A minibinder against a Vibrio LprI domain-containing protein

The target is a lysozyme inhibitor LprI N-terminal domain-containing protein from Vibrio, possibly a single domain of it: MRLLALTLLVWTLSTPLTFAQPSFDCTLASQVAEKVICGSKELSQLDQKITQRYLDTLESAQDDITSLRQTQRQWLMERNKCEYGFDCILQQSLQRLRELNSSYSEPFSWGGVLRQSPSLDAARVGSTYERQPITVLAQQSEYWNGYPWFKVVANGLQAYQWGGIICDPSMPDKTYCEE

The starting design is a helical minibinder of 73 residues: DAREEFREALARARTPEEVLRVLLAYPGVRRHHPGSLRAIFRRFRGNPALYQEFLRLVERSGDRSLSRFVELI

Predicted starting complex, target first:
Amino acid sequence: MRLLALTLLVWTLSTPLTFAQPSFDCTLASQVAEKVICGSKELSQLDQKITQRYLDTLESAQDDITSLRQTQRQWLMERNKCEYGFDCILQQSLQRLRELNSSYSEPFSWGGVLRQSPSLDAARVGSTYERQPITVLAQQSEYWNGYPWFKVVANGLQAYQWGGIICDPSMPDKTYCEE
Amino acid sequence: DAREEFREALARARTPEEVLRVLLAYPGVRRHHPGSLRAIFRRFRGNPALYQEFLRLVERSGDRSLSRFVELI
């Protein structure tokens, strides 16, 4: 009865913020596909987007919640069958996000250059048109003028675009959505 | 406010010279406002001759921050 209960609470305040974490605890990951996701910023951020969209859909649905939970479990099993296959996990994840997205606002580009790496000095690999739908894969650590760069899928390519010419409604402080 | 004045001035600007004049008159706002890139994109990106004229004017202005800014589009 004395002196041990107060010391445990202080230790939890020093936990470092881990960016690009998936929706699950990576220390408990048992599936091969889960370990692949944990080793990739792109797949981890995509996993978080899928889970957030799933939870939003559950909250707004009010009907047929059992079917939605069943399709989520089925998708997780199909994703896990990818095992070590990075591209397999990526395609399963992109497909699932589209399936969940009947009422979700898709990220889009305001139009501009697509680059080979997250820098103005990187080679140009394509362009986007105004309000072109894109998939945001991962926020990058590189910042320019107050906005981070993002790895995206556009025009069938994985490329990089500056966050100030992207609108991702799920990240209103990291992209630009003002008309 | 300065942000609203900038938007109104940019909306009225038509030529490469007019657009550049607005961007130079509001350096703090233009430096941090992605909307400037959208205005430039809409007016000039689809017209290579006007876009090249605009880029020459930016280069002649000597504003290195603006030069890097326009390379996003």

Every structure and binding outcome here is a computed prediction, not a measurement.

The site is a patch of strands and loops rich in aromatic residues, including the target's W110, W144, Y147, W149, W162 and Y176, with acidic groups at D121, E130, E178 and E179. The binder meets it with helix 4, which supplies P34, L37, R38, F41 and R42, and with its C-terminal end, which supplies R68, F69, E71 and L72 from helix 6 and the last residue, I73. Every residue numbered above 100 belongs to the target. Each variant is made from the working design, the best so far, and compared with it.

1. R42->W is predicted to destabilize the complex. In helix 4, the binder's R42 lies against the target's E130 and forms a salt bridge with it. Tryptophan still rests on E130 but has no charge to pair with the carboxylate, and the salt bridge from binder R68 to target D121 disappears as well. The added bulk apparently cannot make up for the lost ion pairs, and the starting design is kept.

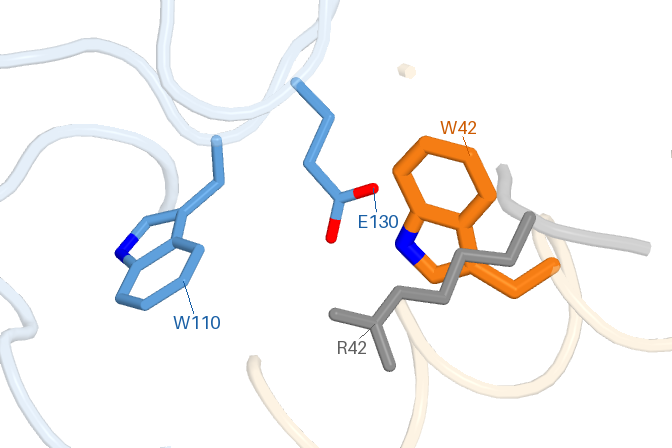
R42->W beside target W110 and E130, with the old side chain in gray, the new one in orange and the target's residues in blue. Each close-up shows one of several predicted models, with close polar atoms joined by dashes; some don't hold up in repeat predictions, and the text doesn't count them.

2. R31->M/G35->N/L72->N is predicted to be severely damaging, and the binder can no longer be placed reliably on the target. R31 in helix 3 and G35 in helix 4 only graze the target's N145 and Y176, respectively. L72, by contrast, sits among target L120, W144, W149 and W162, with its main chain hydrogen-bonded to that of V113. A polar amide would shed water in that hydrophobic pocket for little return, so L72->N is the likeliest cause, although the three mutations cannot be separated. None is retained.

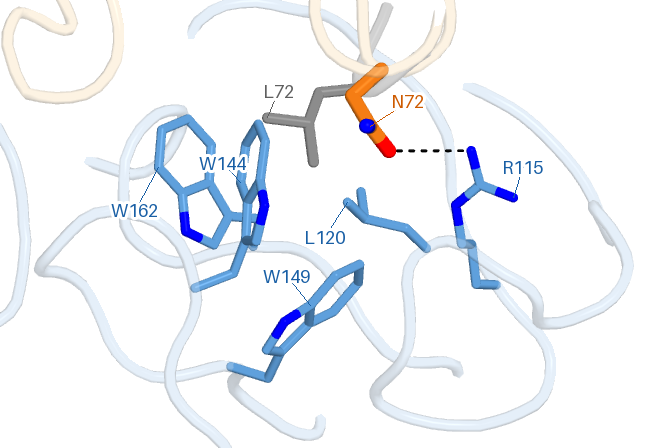
L72->N among target R115, L120, W144, W149 and W162.

3. R31->E/S65->T/F69->M is predicted to be advantageous. In helix 6, S65 has no stable partner, whereas threonine, with its extra methyl group, reaches the target's W144. F69 lies against W144 and W162, and the more flexible methionine keeps only W144. E31 gives up the arginine's faint contact with N145. A better fit around W144 is a plausible explanation, but no single mutation can take the credit. All three enter the working design.

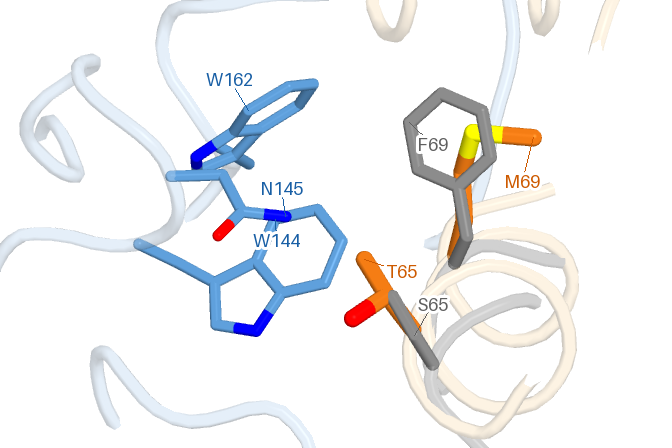
F69->M and S65->T with target W144, N145 and W162.

4. For R38->Y, the prediction is a less stable complex. R38 extends from helix 4 along the target's W110 and E179 and hydrogen-bonds to the backbone of E178 and E179. Tyrosine keeps W110 and picks up E130, but lets go of the target's acidic C-terminus. A long, positively charged hydrogen-bond donor seems better suited to that tail than a neutral ring, and R38 stays.

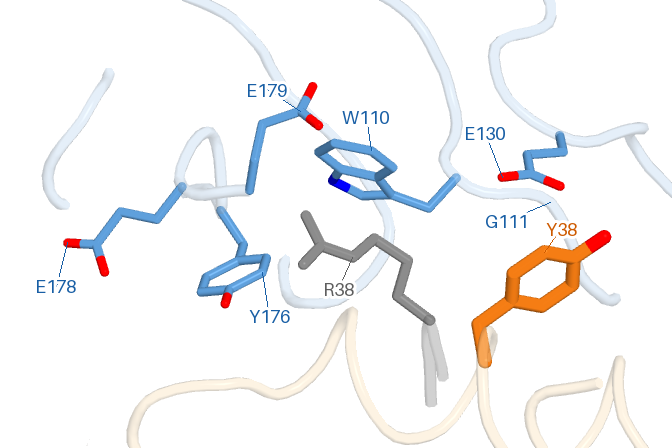
R38->Y with target W110, E130, E178 and E179 among the residues shown.

5. R3->Y/R42->N/L72->I is predicted to destabilize the complex greatly. In the working design, R3 in helix 1 forms a salt bridge with the target's E178, as R42 does with E130. Both are lost, leaving Y3 just brushing E179 and N42 just brushing E130. I72 keeps the main-chain hydrogen bond to V113 but trades W149 for I165, perhaps because its branch point lies closer to the backbone. The binder also shifts, and its L37 comes away from target W162 and I165. Lost charge pairing and altered pocket fit could both contribute, and the variant is dropped.

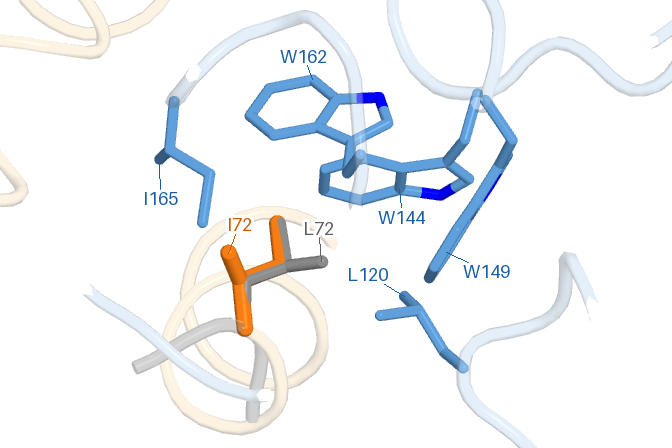
L72->I surrounded by target L120, W144, W149, W162 and I165.

6. H32->I is predicted to be highly damaging. H32 lies in the binder's loop between helices 3 and 4 and makes no lasting contact with the target, yet with isoleucine there the complex has no dependable arrangement. The contacts do not explain this. One possibility is that a beta-branched residue disturbs the turn that positions helix 4. The histidine is kept.

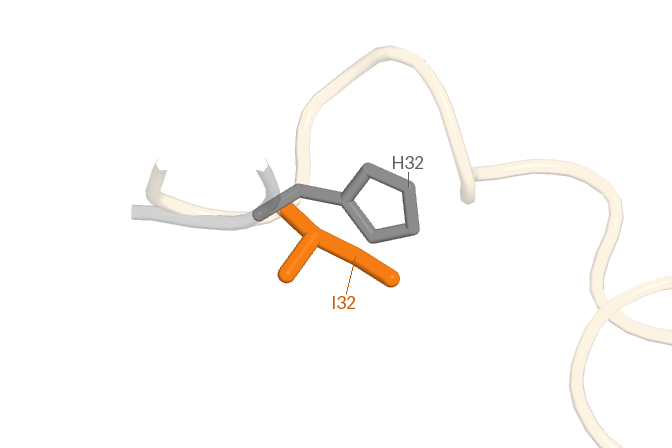
H32->I, with no target residue near enough to be drawn.

7. With G35->I/E71->R/I73->M, the complex is predicted to lose stability. I35, like the glycine, hardly meets the target's Y176. R71 keeps the backbone hydrogen bond to target R115, leans on L120, hydrogen-bonds to its backbone and forms a salt bridge with D121. However, it also puts a positive charge near R115, and binder R68 loses its own bridge to D121, suggesting that the two binder arginines compete. M73 only skims G112 and V113, where I73 rests on G112, and binder R42 no longer lies against E130. The new contacts thus come at the expense of old ones, and the working design is unchanged.

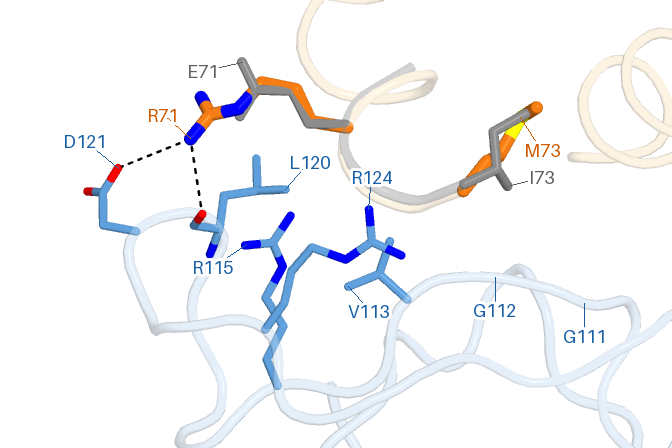
E71->R and I73->M with target residues including G112, V113, R115, L120 and D121.

8. E71->A is predicted to be damaging. The hydrogen bond to the target's R115 survives, as it uses the binder's backbone. The losses lie elsewhere: the salt bridge from R68 to D121 and the packing of R42 against E130. The same losses appear in variant 7, which also replaces E71, so the glutamate may support the interface indirectly, perhaps by orienting R68 one helical turn away. E71 remains.

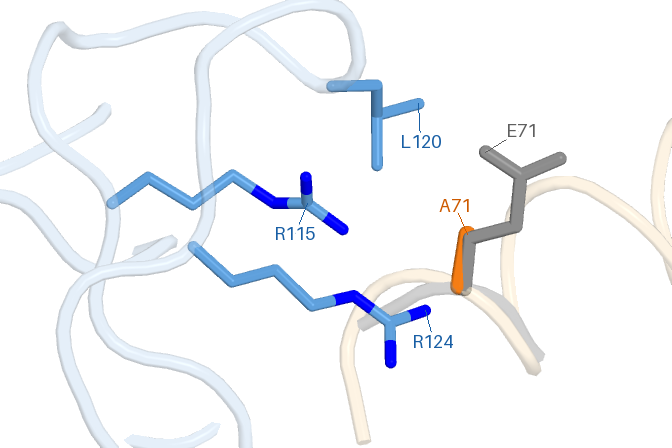
E71->A next to target R115, L120 and R124.

9. R7->Y/P34->E/L37->V is predicted to destabilize the complex severely, leaving the binder with no well-defined position. In the working design, R7 in helix 1 pairs with the target's E178, P34 nestles among Y147, W162, G164 and Y176, and L37 covers W162 and I165. The variant removes a salt bridge, introduces a carboxylate at a largely aromatic surface and shortens a hydrophobic side chain. Any of these could hurt, and their shares are unknown. All are discarded.

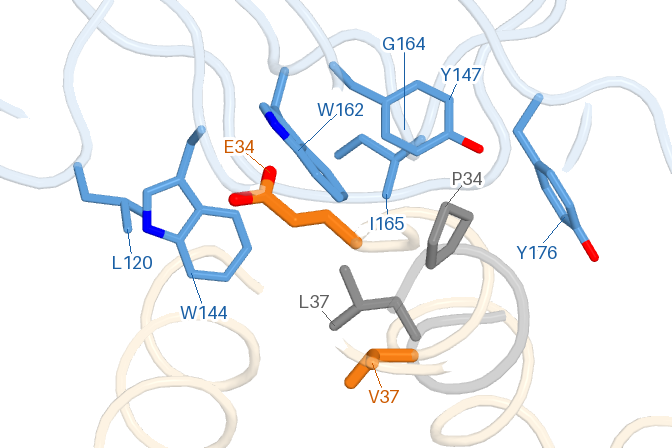
P34->E and L37->V, with the variant laid onto the earlier design's pose, near target Y147, W162, G164, I165 and Y176.

10. A damaging effect is predicted for R30->F. R30 in helix 3 has no consistent partner on the target, and phenylalanine gains only a glancing contact with N145. Meanwhile, binder L37 loses its hold on target W162 and I165. A change at the rim appears to unsettle the hydrophobic center, so R30 is retained.

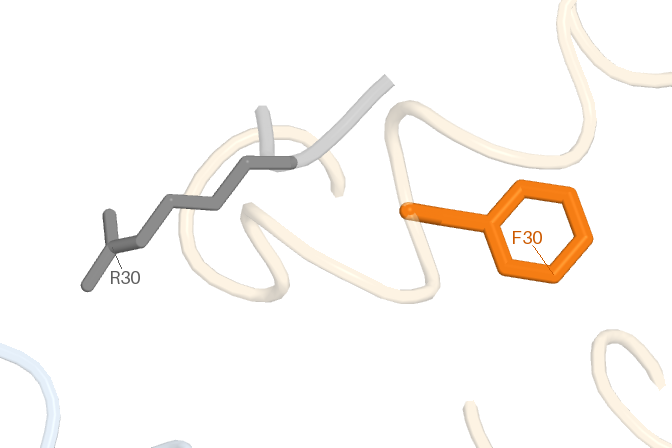
R30->F, with the old binder laid onto the new pose and no target residue close enough to show.

11. H33->I is predicted to stabilize the complex. At the start of helix 4, histidine makes no persistent contact, whereas isoleucine settles against the target's W144, N145 and W162. An aliphatic side chain suits those indole rings and probably extends the hydrophobic patch formed by binder P34 and L37. A salt bridge also appears between binder R45 and target E130. The same substitution one residue earlier has the opposite outcome, which shows how much the exact position matters. I33 joins the working design.

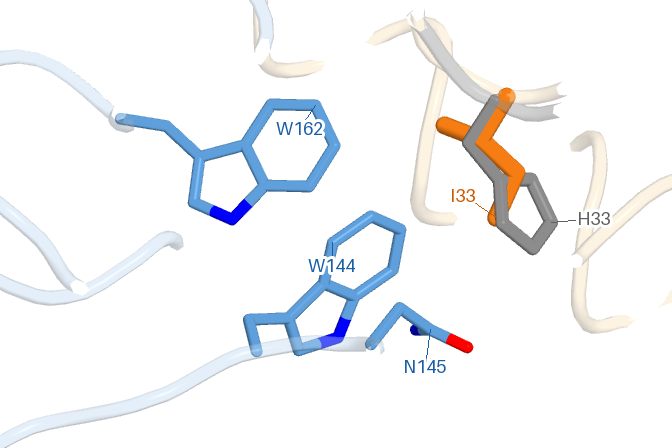
H33->I with target W144, N145 and W162.

12. I73->V is predicted to be damaging. The binder's last residue still rests on the target's G112 despite being one carbon smaller, and binder R68 even gains contact with W144. The contacts offer no clear reason for the decline. Glycine leaves the target's backbone exposed, and isoleucine may simply cover that flat surface more fully. I73 stays.

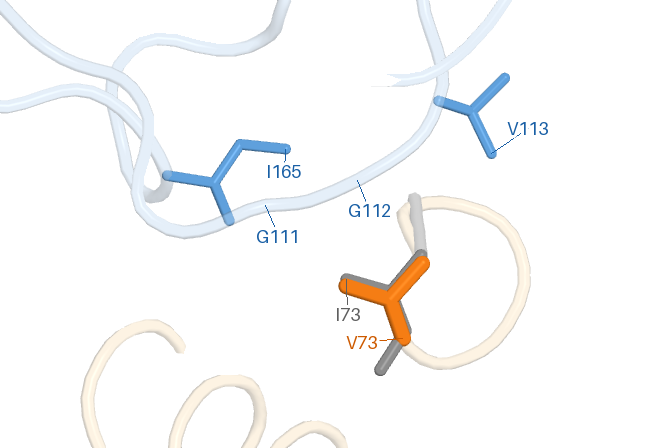
I73->V beside target G111, G112, V113 and I165.

13. I73->N brings a large predicted destabilization. Asparagine leaves the target's G112 and makes only marginal contact with V113. Helix 4 loosens too, as L37 loses its packing against W162, F41 against G111 and R42 against E130. Since valine costs less than asparagine, nonpolar character seems to matter most here, with size a further factor. The mutation is not carried forward.

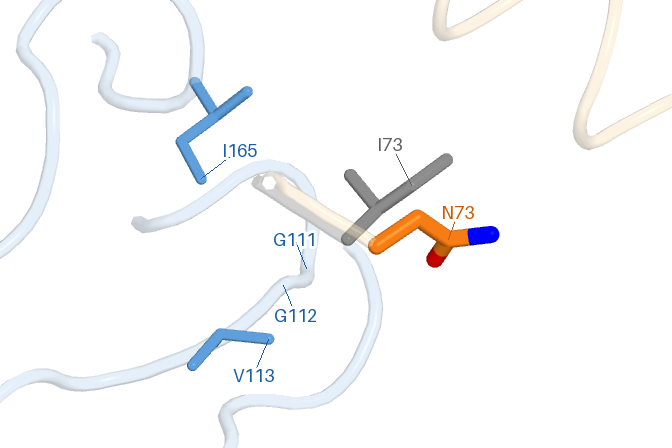
I73->N beside target G111, G112, V113 and I165.

14. I33->N is predicted to destabilize the complex. The isoleucine's contacts with target W144, N145 and W162 all vanish, and a new contact between binder R68 and W144 does not compensate. Neither histidine nor asparagine engages this surface, which supports the inference that the benefit of I33 comes from nonpolar packing. The working design keeps it.

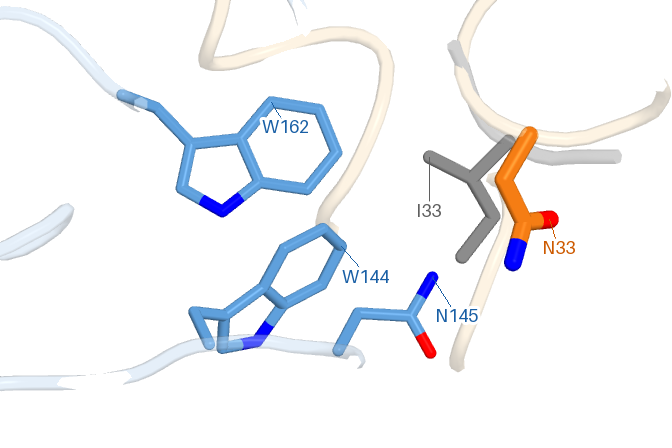
I33->N with target W144, N145 and W162.

15. G35->F is predicted to be advantageous. Phenylalanine, like glycine, only grazes the target's Y176, so the contacts do not account for the gain. Replacing a flexible glycine may steady helix 4. The asparagine and isoleucine tried here in variants 2 and 7 come with other mutations, so they do not test that idea. F35 is carried forward.

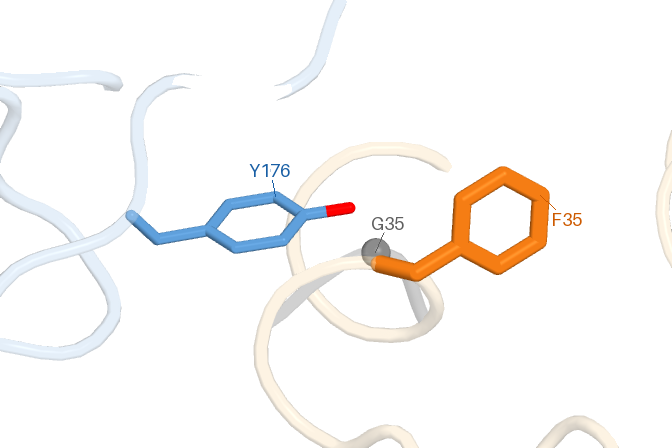
G35->F near target Y176.

The best design overall carries R31->E/H33->I/G35->F/S65->T/F69->M. It is predicted to form a far more favorable complex than the starting design, with a confidently modelled interface.

Its sequence is: DAREEFREALARARTPEEVLRVLLAYPGVREHIPFSLRAIFRRFRGNPALYQEFLRLVERSGDRTLSRMVELI

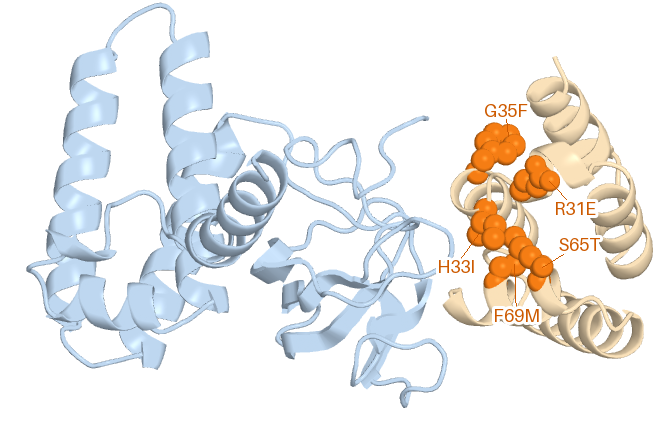
The whole final complex, with the target in pale blue, the binder in pale orange and the side chains that differ from the start as orange spheres.

Against this target, the predictions favor a closely fitted nonpolar center. Binder I33, P34, L37, M69 and L72 cover the surface around the target's W144 and W162, while F41 and I73 lie over G111 and G112. Single mutations support isoleucine at 33 and 73, whereas the case for P34, L37 and L72 rests on their contacts and on combined mutations. E31, T65 and M69 are favored only as a group, and phenylalanine is preferred to glycine at 35. The binder's backbone at 71 and 72 adds hydrogen bonds to target R115 and V113.

Around that center, the predictions favor arginines facing the target's acidic residues: R3, R7 and R38 at the E178 and E179 tail, R42 and R45 at E130, and R68 at D121. They argue against exchanging R38 or R42 for an aromatic ring, putting polar side chains on the hydrophobic patch, or shortening I73. They also favor keeping R30, H32 and E71, whose side chains do little directly at the interface but whose tested replacements all weaken the predicted complex.